The target is a blue (type 1) copper domain-containing protein from unclassified Acidobacteriota, possibly a single domain of it: MLRVFLLVSWILYTMASPATSFAGEIQGRVSIIQGLTKERVVLPTYQVRGMSVPAKQEEKTSIDEFSRVAVYLELAAKAPAPEASKATLAQRNQRFEPELLIVPVGTTVSFPNSDPIFHNIFSLSKAKQFDLGYYPAGETRTVKFEKAGIVQVYCHIHTDMNAAIVVAPSAWHAQPGPDGKFVLRDVPGGTQEVVVWHKAAGFIRKKIQVPESGSVEVSFDVPVLEKEGVR

The starting design is a helical minibinder of 76 residues: MRYRGRSDAQTLRNMDELERRLRAALRALPEGATGEDLVDAQERVEEQLNEDTGDDVEDLLAFFDDVLARDYRRRR

Co-folded model of the target and the binder:
């Protein structure tokens, strides 16, 4: 009798031990402490099949810098493979939309040309190198991203068109809201590395201790400034 | 056309030169280059090409698209 109760108790305890499904929360904030996006001059237009199109896009001084921030966890590479993912990086108004796309490893990204002119898309990034050639309005090309990293994408014709695809190495990623706040939920307890990436400022990394339940706070100033004077 | 002054062949050569210079400039950036460094490199390439060729950017872009559209129609 006593041996049977101990075995049943141990089995029930083991079967209930997915208490490791309880995990911490990271509550974060990103602060943009100086201007990161350059102001651009309004450029002349040119004609394509009777349509007036700008030679370059005007860059607005009130651009939401948080839409240019990616946040993710750098975790050990053994995370379960995500389901096959699809995303879109459109070409419209001579811009990539969005200018920052965050996708998990294994995602196929579609690049529809929604402009009345030819576009090209290429990348020289170590994570993925490709050139899709030139294609007209209404056509779509695709790329599968199988390696984590930052993929910068460009157009040969419109040299001010660029975007970044952040190929996330884990399931934990976010963009800050308009207030700079972000939340990463269901994070495994222990030491984690939070990565903030901004197109103009690069990487900022912090190691934090995530509780097995409850929350931890983290803050990032973007860009990282050299301290005034000698330290 | 009086405001152009180049052939389709010259337009294609200018496109090839732009592509070559842009790829070279992007490859020359150090590891850890920021997105603003990339934009600056692109702007320098475009400015230097326009100086070297004497082309108006608007006319060059219109020519590129027109040449591509004609070539695409021929292949269909």
């Amino acid at each position: 009798m006593l041996r049977v109760f101990l075995l049943v108790s141990w089995i029930l305890y083991t079967m209930a031990s997915p208490a490791t499904s309880f995990a911490g929360e990271i509550q974060g904030r990103v602060s943009i402490i100086q201007g990161l996006t350059k102001e651009r001059v309004v450029l002349p237009t040119y004609q394509v099949r009777g349509m007036s199109v700008p030679a370059k896009q005007e860059e607005k001084t009130s651009i939401d810098e948080f839409s240019r921030v990616a946040v993710y966890l750098e975790l050990a590479a053994k995370a379960p493979a995500p389901e096959a993912s699809k995303a879109t990086l459109a070409q419209r108004n001579q811009r990539f939309e969005p200018e920052l796309l965050i996708v998990p490893v294994g995602t196929t990204v579609s690049f529809p040309n929604s402009d009345p002119i030819f576009h090209n898309i290429f990348s020289l990034s170590k994570a993925k190198q490709f050139d899709l050639g030139y294609y007209p309005a209404g056509e779509t090309r695709t790329v599968k991203f199988e390696k984590a990293g930052i993929v910068q994408v460009y157009c040969h014709i419109h040299t001010d068109m660029n975007a970044a695809i952040v190929v996330a190495p884990s399931a934990w990623h976010a963009q800050p809201g308009p207030d700079g706040k972000f939340v990463l939920r269901d994070v495994p307890g222990g030491t984690q590395e939070v990565v903030v990436w901004h197109k103009a400022a690069g990487f900022i990394r912090k190691k934090i201790q995530v509780p097995e339940s409850g929350s931890v706070e983290v803050s990032f100033d973007v860009p990282v400034l050299e301290k005034e004077g000698v330290r | 056309m009086r405001y152009r002054g180049r052939s389709d062949a010259q337009t294609l050569r200018n496109m090839d030169e732009l592509e070559r210079r842009l790829r070279a400039a992007l490859r020359a950036l150090p590891e850890g280059a920021t997105g603003e460094d990339l934009v600056d490199a692109q702007e320098r390439v475009e400015e230097q090409l326009n100086e070297d060729t004497g082309d108006d950017v608007e006319d060059l872009l219109a020519f590129f698209d027109d040449v591509l559209a004609r070539d695409y129609r021929r292949r269909r």

The site spans strands and loops of the target. It mixes aromatic residues (Tyr46, Phe118, Phe122, Tyr134, Tyr154), aliphatic ones (Ile117, Leu124, Ile157), polar ones (His156, Thr159) and positive charges (Lys38, Arg40, Arg49, Lys126, Lys199). Nothing here has been tested in an assay: all structures and all effects on binding are a model's predictions. Each variant is made from the running best and compared with it.

What does D65N do in the binder's third helix? It is predicted to be beneficial, and becomes the running best. Asp65 forms a salt bridge with the target's Arg49, touches Val48 and Ile117, and hydrogen-bonds to the backbone of Phe118. Asn65 keeps the backbone bond and the Ile117 contact but gives up the rest. The contacts alone do not explain the gain, though a neutral amide may be cheaper to bury beside nonpolar residues than a carboxylate.

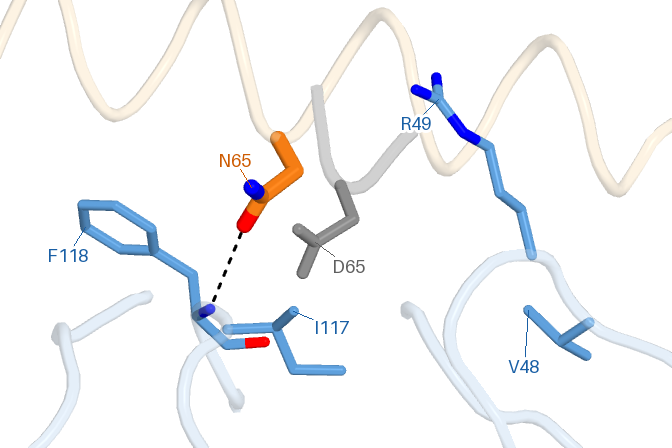
D65N beside the target's Val48, Arg49, Ile117 and Phe118, with the old side chain in gray, the new one in orange and target residues in blue. These views use one predicted model apiece and draw its polar contacts as dashes; the text follows the consensus of the predictions, so the two can differ.

How does N65V compare at the same position? Predicted binding is about the same, so Asn65 stays. Valine has no side-chain group for the hydrogen bond to the target's Phe118. The binder is modelled in a different pose, with Val65 against the target's Gln152 and Tyr154, so the tie says little about how valine suits the original spot.

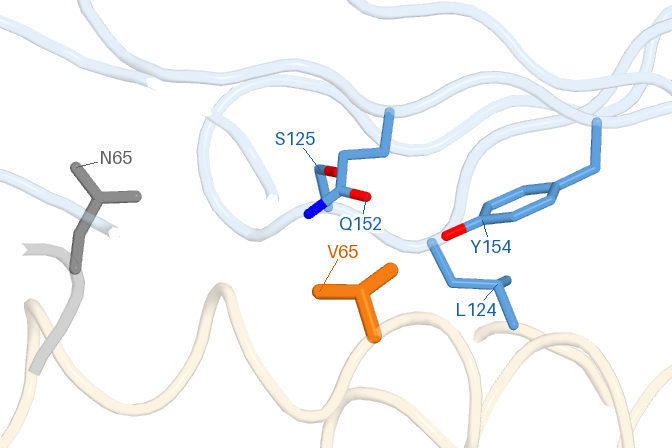
N65V with the target's Leu124, Ser125, Gln152 and Tyr154, the earlier binder superimposed on the variant's pose.

What comes of L18Y+E58M+L61H? The combination is predicted to be neutral and is not kept. In the first helix, Leu18 only grazes the target's His156, whereas Tyr18 rests against it and hydrogen-bonds to its backbone. In the third, Met58 brushes the target's Leu43 where Glu58 has no lasting partner, and His61 adds a backbone hydrogen bond to Leu61's contact with the target's Ile157. The new bonds may merely repay the cost of stripping water from polar groups.

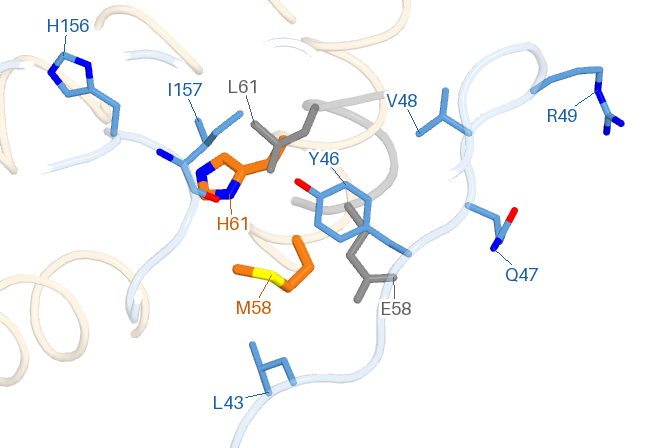
L61H and E58M near the target's Leu43, Tyr46, Val48, His156 and Ile157.

And L26A, in the first helix? This variant is predicted to bind far worse. Leu26 nestles among the target's Phe122, Leu124 and Tyr154, while alanine's methyl group scarcely reaches Leu124. The binder's Leu22 and Arg23 also lose their contacts with Phe122. Leucine's bulk appears to fill this hydrophobic patch and hold the neighbouring turn of helix against it.

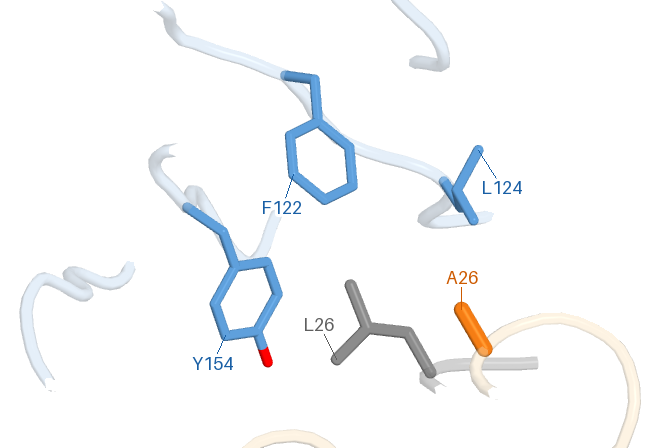
L26A with the target's Phe122, Leu124 and Tyr154.

What is the effect of L18E? It is expected to reduce affinity. Leu18 has only a glancing contact with the target's His156, and Glu18 does little more, skimming His156 and Thr159. Elsewhere, the binder's Arg23 loses its hydrogen bond to His156, and its Phe64 leaves the target's Tyr134 and Ile157. An unpaired charge at the edge of the interface may unsettle the packing nearby.

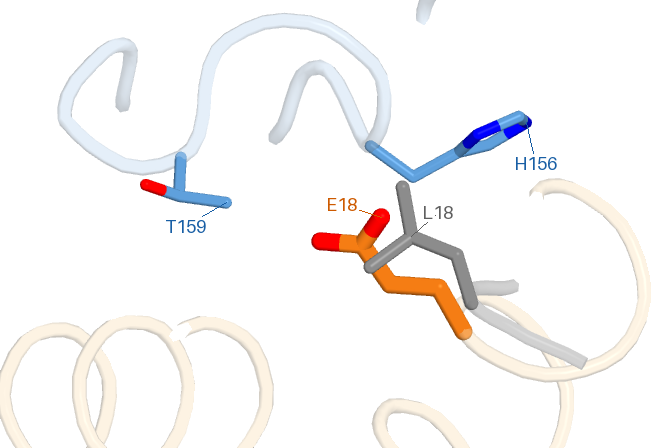
L18E next to the target's His156 and Thr159.

How does E46D+E58P+L68N fare? It is far less likely to bind, by the model, which cannot place the binder reliably. In the running best, Glu46 hydrogen-bonds to the target's Thr159, Glu58 has no consistent partner, and Leu68 lies against the target's Phe118 and Tyr134. Aspartate shortens the reach, proline can disrupt a helix, and asparagine is a polar replacement for a hydrophobic contact. Any of these could be responsible.

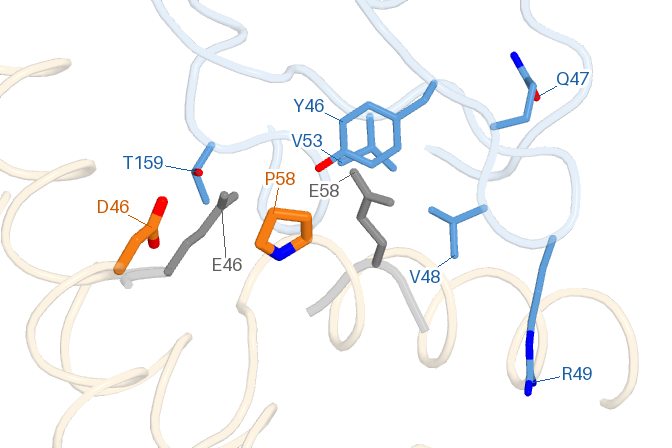
E58P and E46D with the target's Tyr46, Gln47, Val48, Arg49, Val53 and Thr159.

What does R23H change? Predicted binding holds level, and the running best keeps its arginine. Arg23, in the first helix, lies along the target's Phe122 and Leu124, forms a salt bridge with Asp131 and hydrogen-bonds to His156. His23 drops the salt bridge and the Leu124 contact, but keeps the hydrogen bond and sets its ring against Phe122 and His156. The salt bridge therefore seems replaceable.

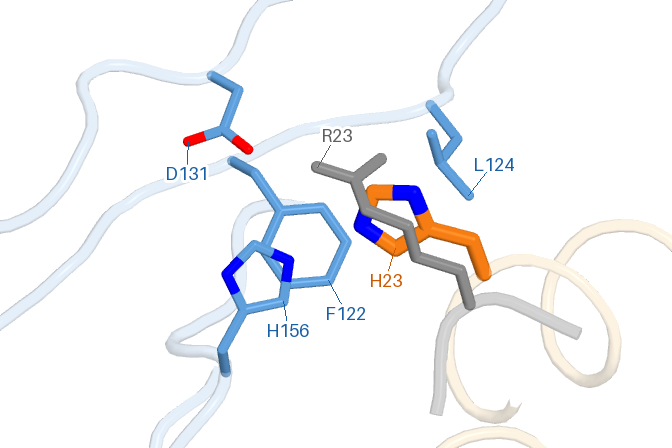
R23H among the target's Phe122, Leu124, Asp131 and His156.

What about F64L, in the third helix? Predicted binding is weaker. Phe64 touches both Tyr134 and Ile157 of the target, but Leu64 reaches only Ile157. The binder's Met15 picks up a contact with Tyr134, apparently without making up the difference. Hydrophobicity alone seems insufficient here, and the breadth of the phenyl ring probably matters.

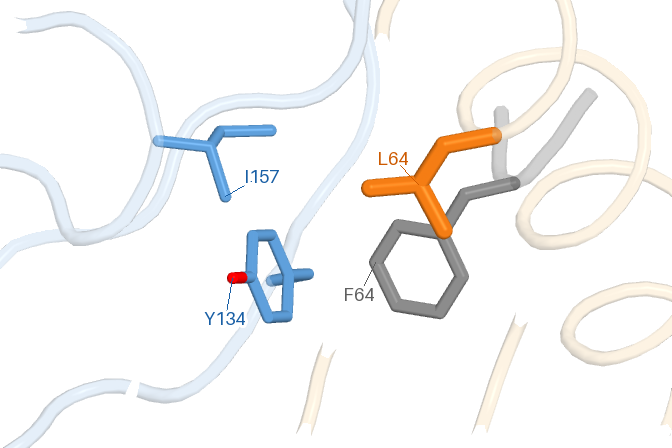
F64L with the target's Tyr134 and Ile157.

Where does T34V+F64W+L68Q lead? The set is predicted to be strongly deleterious, and yields no trustworthy complex. Before the change, the loop residue Thr34 touches the target's Ala200, Phe64 meets Tyr134 and Ile157, and Leu68 meets Phe118 and Tyr134. Valine removes a hydroxyl, tryptophan may crowd its neighbours, and glutamine brings an amide to an aromatic surface. Their separate effects cannot be told apart.

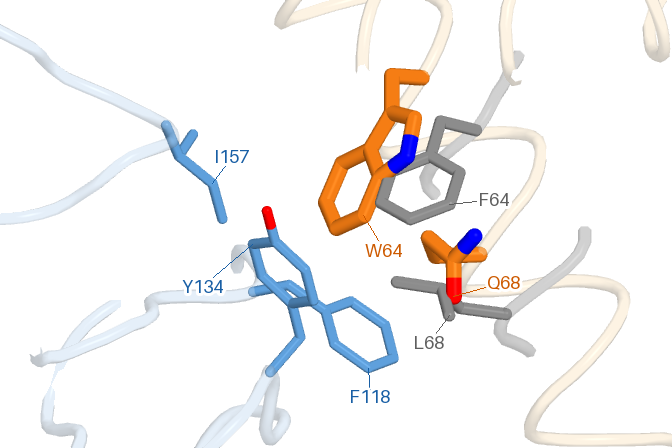
F64W and L68Q by the target's Phe118, Tyr134 and Ile157.

What happens with Q42F+E43K+L68K? Predicted binding is much weaker, and the binder's placement is uncertain. In the second helix, phenylalanine cannot make Gln42's hydrogen bond to the backbone of the target's Thr159. Glu43 has no stable partner, but lysine there adds positive charge near the target's Arg40. Lys68 replaces the leucine that meets the target's Phe118 and Tyr134. Every variant with a polar residue at 68 does badly in the model, which suggests a need for hydrophobicity, although none tests it alone.

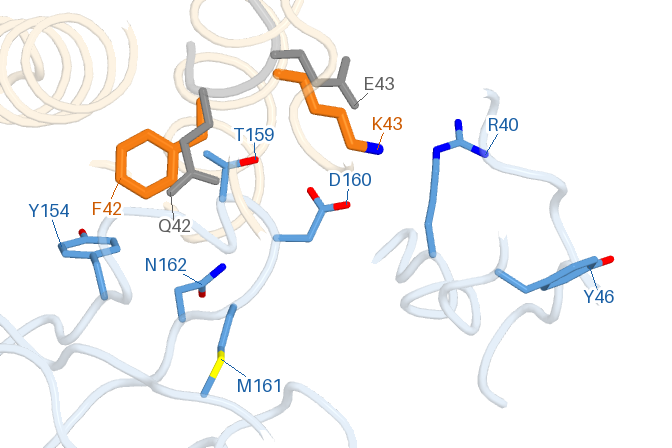
Q42F and E43K near the target's Arg40, Tyr154, Thr159, Asp160 and Asn162.

How does the model respond to E58K? The substitution is predicted to be neutral and is left behind. Neither Glu58 nor Lys58 keeps a persistent contact with the target. Since reversing the charge makes no clear difference, this side chain probably spends most of its time in solvent.

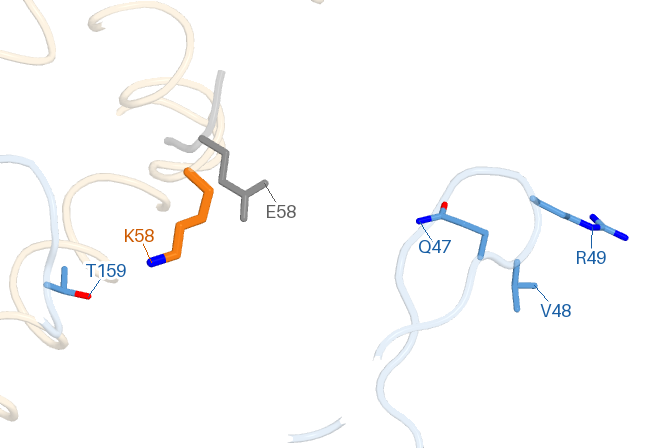
E58K with the target's Gln47, Val48, Arg49 and Thr159.

What does L38D do in the second helix? It is expected to enhance affinity greatly, and becomes the running best. Leu38 simply leans on the target's Tyr154. Asp38 keeps that contact, hydrogen-bonds to the tyrosine and forms a salt bridge with the target's Lys199. Nearby, the binder's Gly35 gains a backbone hydrogen bond with Lys199, its Glu31 pairs with Lys126, and its Gln42 bonds to Asn162. A short carboxylate seems well matched to a spot offering both a hydroxyl and a positive charge, and may help seat the preceding loop.

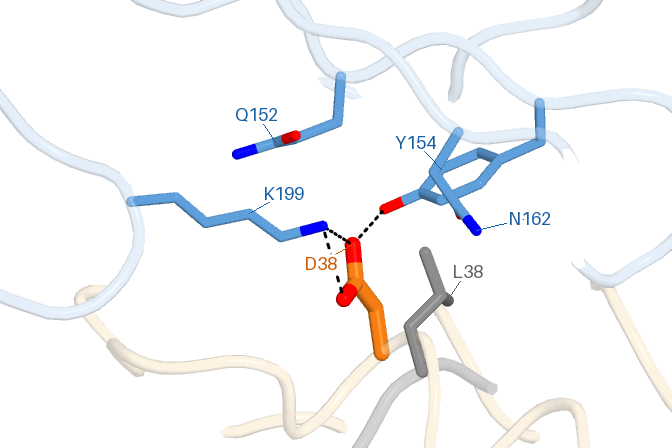
L38D with the target's Gln152, Tyr154, Asn162 and Lys199.

How does N65E turn out? The variant is far less likely to bind, by the model, and has no dependable docking position. Asn65 touches the target's Ile117 and hydrogen-bonds to the backbone of Phe118. Glutamate restores a negative charge on a longer side chain. With aspartate also predicted to trail asparagine, and valine level in another pose, the likely lesson is that position 65 prefers to be compact and uncharged.

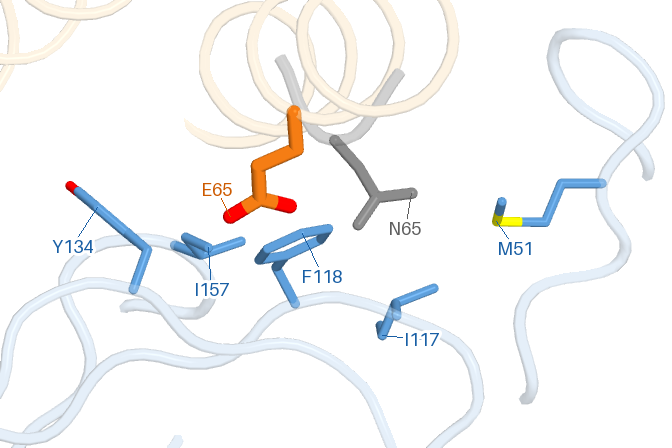
N65E, superimposed on the earlier design's pose, with the target's Met51, Ile117, Phe118, Tyr134 and Ile157.

And Y72Q, farther along the third helix? It is predicted to bind far worse, leaving the model unsure where the binder sits. Tyr72 rests against the target's Phe118, Pro136 and Glu139, and hydrogen-bonds to Glu139. Glutamine can form hydrogen bonds too, but lacks the broad ring and its reach. Tyrosine probably anchors this end of the helix by combining both kinds of interaction.

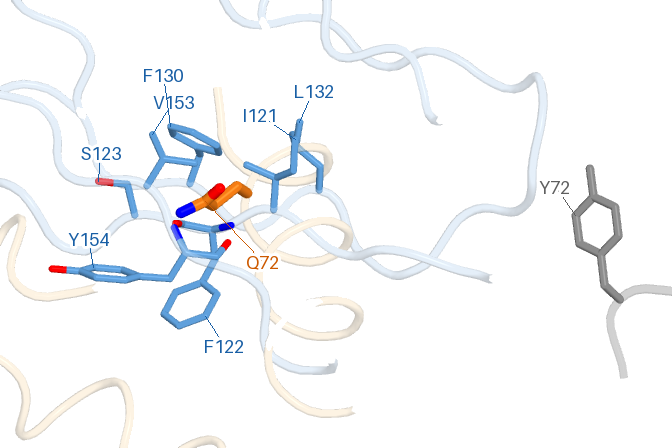
Y72Q, overlaid on the earlier design's pose, with target residues including Ile121, Phe122, Phe130, Leu132 and Tyr154.

What is the result of E19K+E36A+Q42E? It is expected to reduce affinity sharply, and no reliable arrangement emerges. In the running best, Glu19 hydrogen-bonds to the target's Tyr134 and touches His156, Glu36 pairs with Arg40, and Gln42 bonds to Asn162 and the backbone of Thr159. The variant reverses the first charge, removes the second and adds one near the target's Asp160. Each is a plausible liability, but none is isolated.

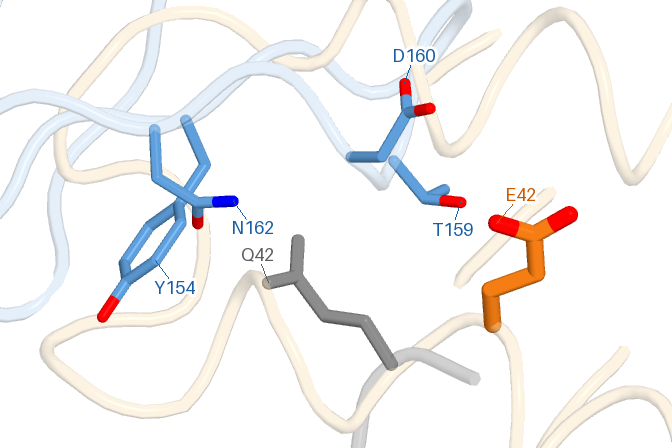
Q42E, laid over the earlier design's pose, with the target's Tyr154, Thr159, Asp160 and Asn162.

What follows from R23H+Q42M+E58M? This variant is predicted to bind better, and takes over as the running best. His23 gives up arginine's salt bridge with the target's Asp131, but lies against Phe122, Leu124 and His156 and hydrogen-bonds to His156. Met42 loses glutamine's hydrogen bonds while staying against the target's Tyr154 and Thr159. Met58 settles onto the target's Pro44 and Tyr46, where Glu58 only skims Tyr46. The binder's Asn65 also lets go of the Phe118 backbone and meets Val48. Better nonpolar packing may outweigh the lost polar bonds. R23H alone is predicted to be neutral on an earlier design, as is a set containing E58M, so no single substitution can take the credit.

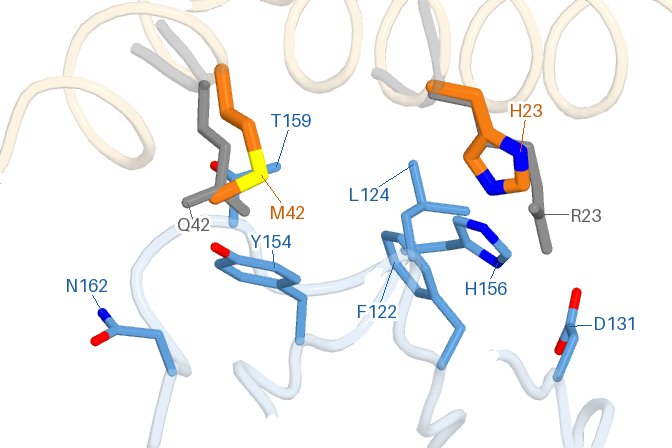
R23H and Q42M with the target's Phe122, Leu124, Asp131, Tyr154, His156, Thr159 and Asn162.

What does D40S do in the second helix? Predicted binding is essentially unchanged, and Asp40 stays. The aspartate forms a salt bridge with the target's Lys38, while serine finds no regular partner. That pairing comes and goes among the other variants, so it is probably exposed to water and contributes little.

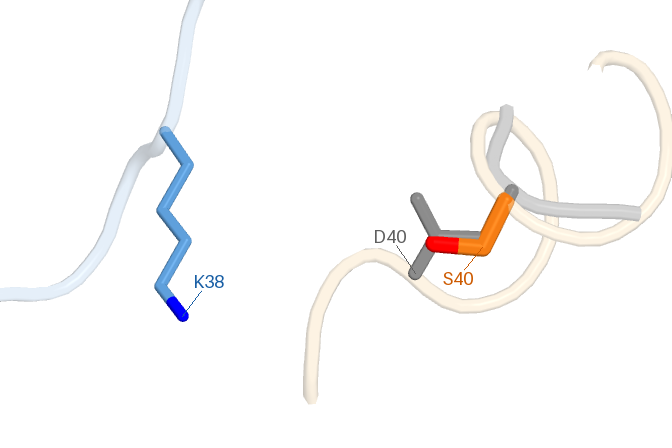
D40S beside the target's Lys38.

How does E36W fare in the binder's loop? It is predicted to be neutral and is not adopted. Glu36 touches the target's Lys38, whereas Trp36 spreads over Thr37, Lys38 and Lys199 and hydrogen-bonds to the backbone of the target's Leu36. Meanwhile, the binder's Glu43 loses its salt bridge with Arg40, and its Glu19 and Phe64 no longer lie against Tyr134. Gains at the rim may be offset by these losses.

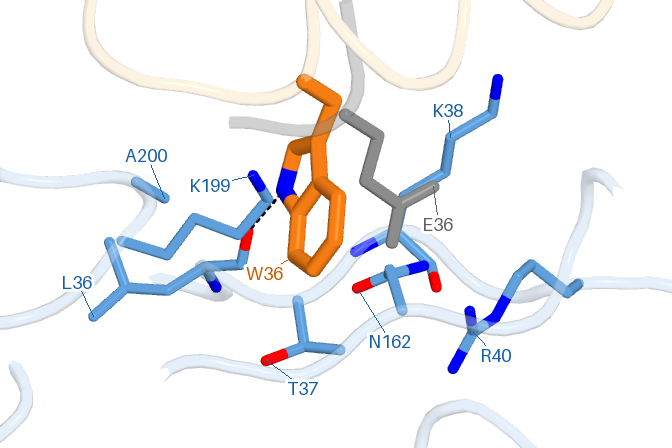
E36W with the target's Leu36, Thr37, Lys38, Arg40, Asn162, Lys199 and Ala200.

The best design overall carries R23H+L38D+Q42M+E58M+D65N. It is predicted to bind far better than the starting design, with a confidently modelled interface: MRYRGRSDAQTLRNMDELERRLHAALRALPEGATGEDDVDAMERVEEQLNEDTGDDVMDLLAFFNDVLARDYRRRR

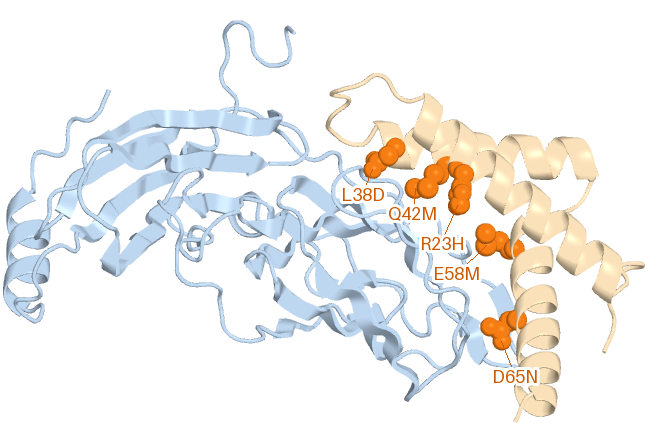
The whole final complex, with the target in pale blue, the binder in pale orange and the side chains that differ from the start as orange spheres.

For this target, the predictions favor a binder with firm hydrophobic and aromatic anchors. These are Leu26 against the target's Phe122, Leu124 and Tyr154, Phe64 against Tyr134 and Ile157, and Tyr72 against Phe118 and Pro136 with its hydrogen bond to Glu139. The binder's Leu68 probably belongs with them, though it is only ever changed in combination. They also favor aspartate at binder position 38, engaging the target's Tyr154 and Lys199, and neutral asparagine at 65, which ends up against Val48 and Ile117 and bonded to Arg49. His23, Met42 and Met58 are favored as a set, while binder positions 36 and 40 appear tolerant.

The predictions argue against shrinking the anchors, putting an acidic residue at 18 or 65 and, less certainly, making 68 polar. They give little reason to add contacts for their own sake: a side chain helps predicted binding most when its size and charge match the target residues around it.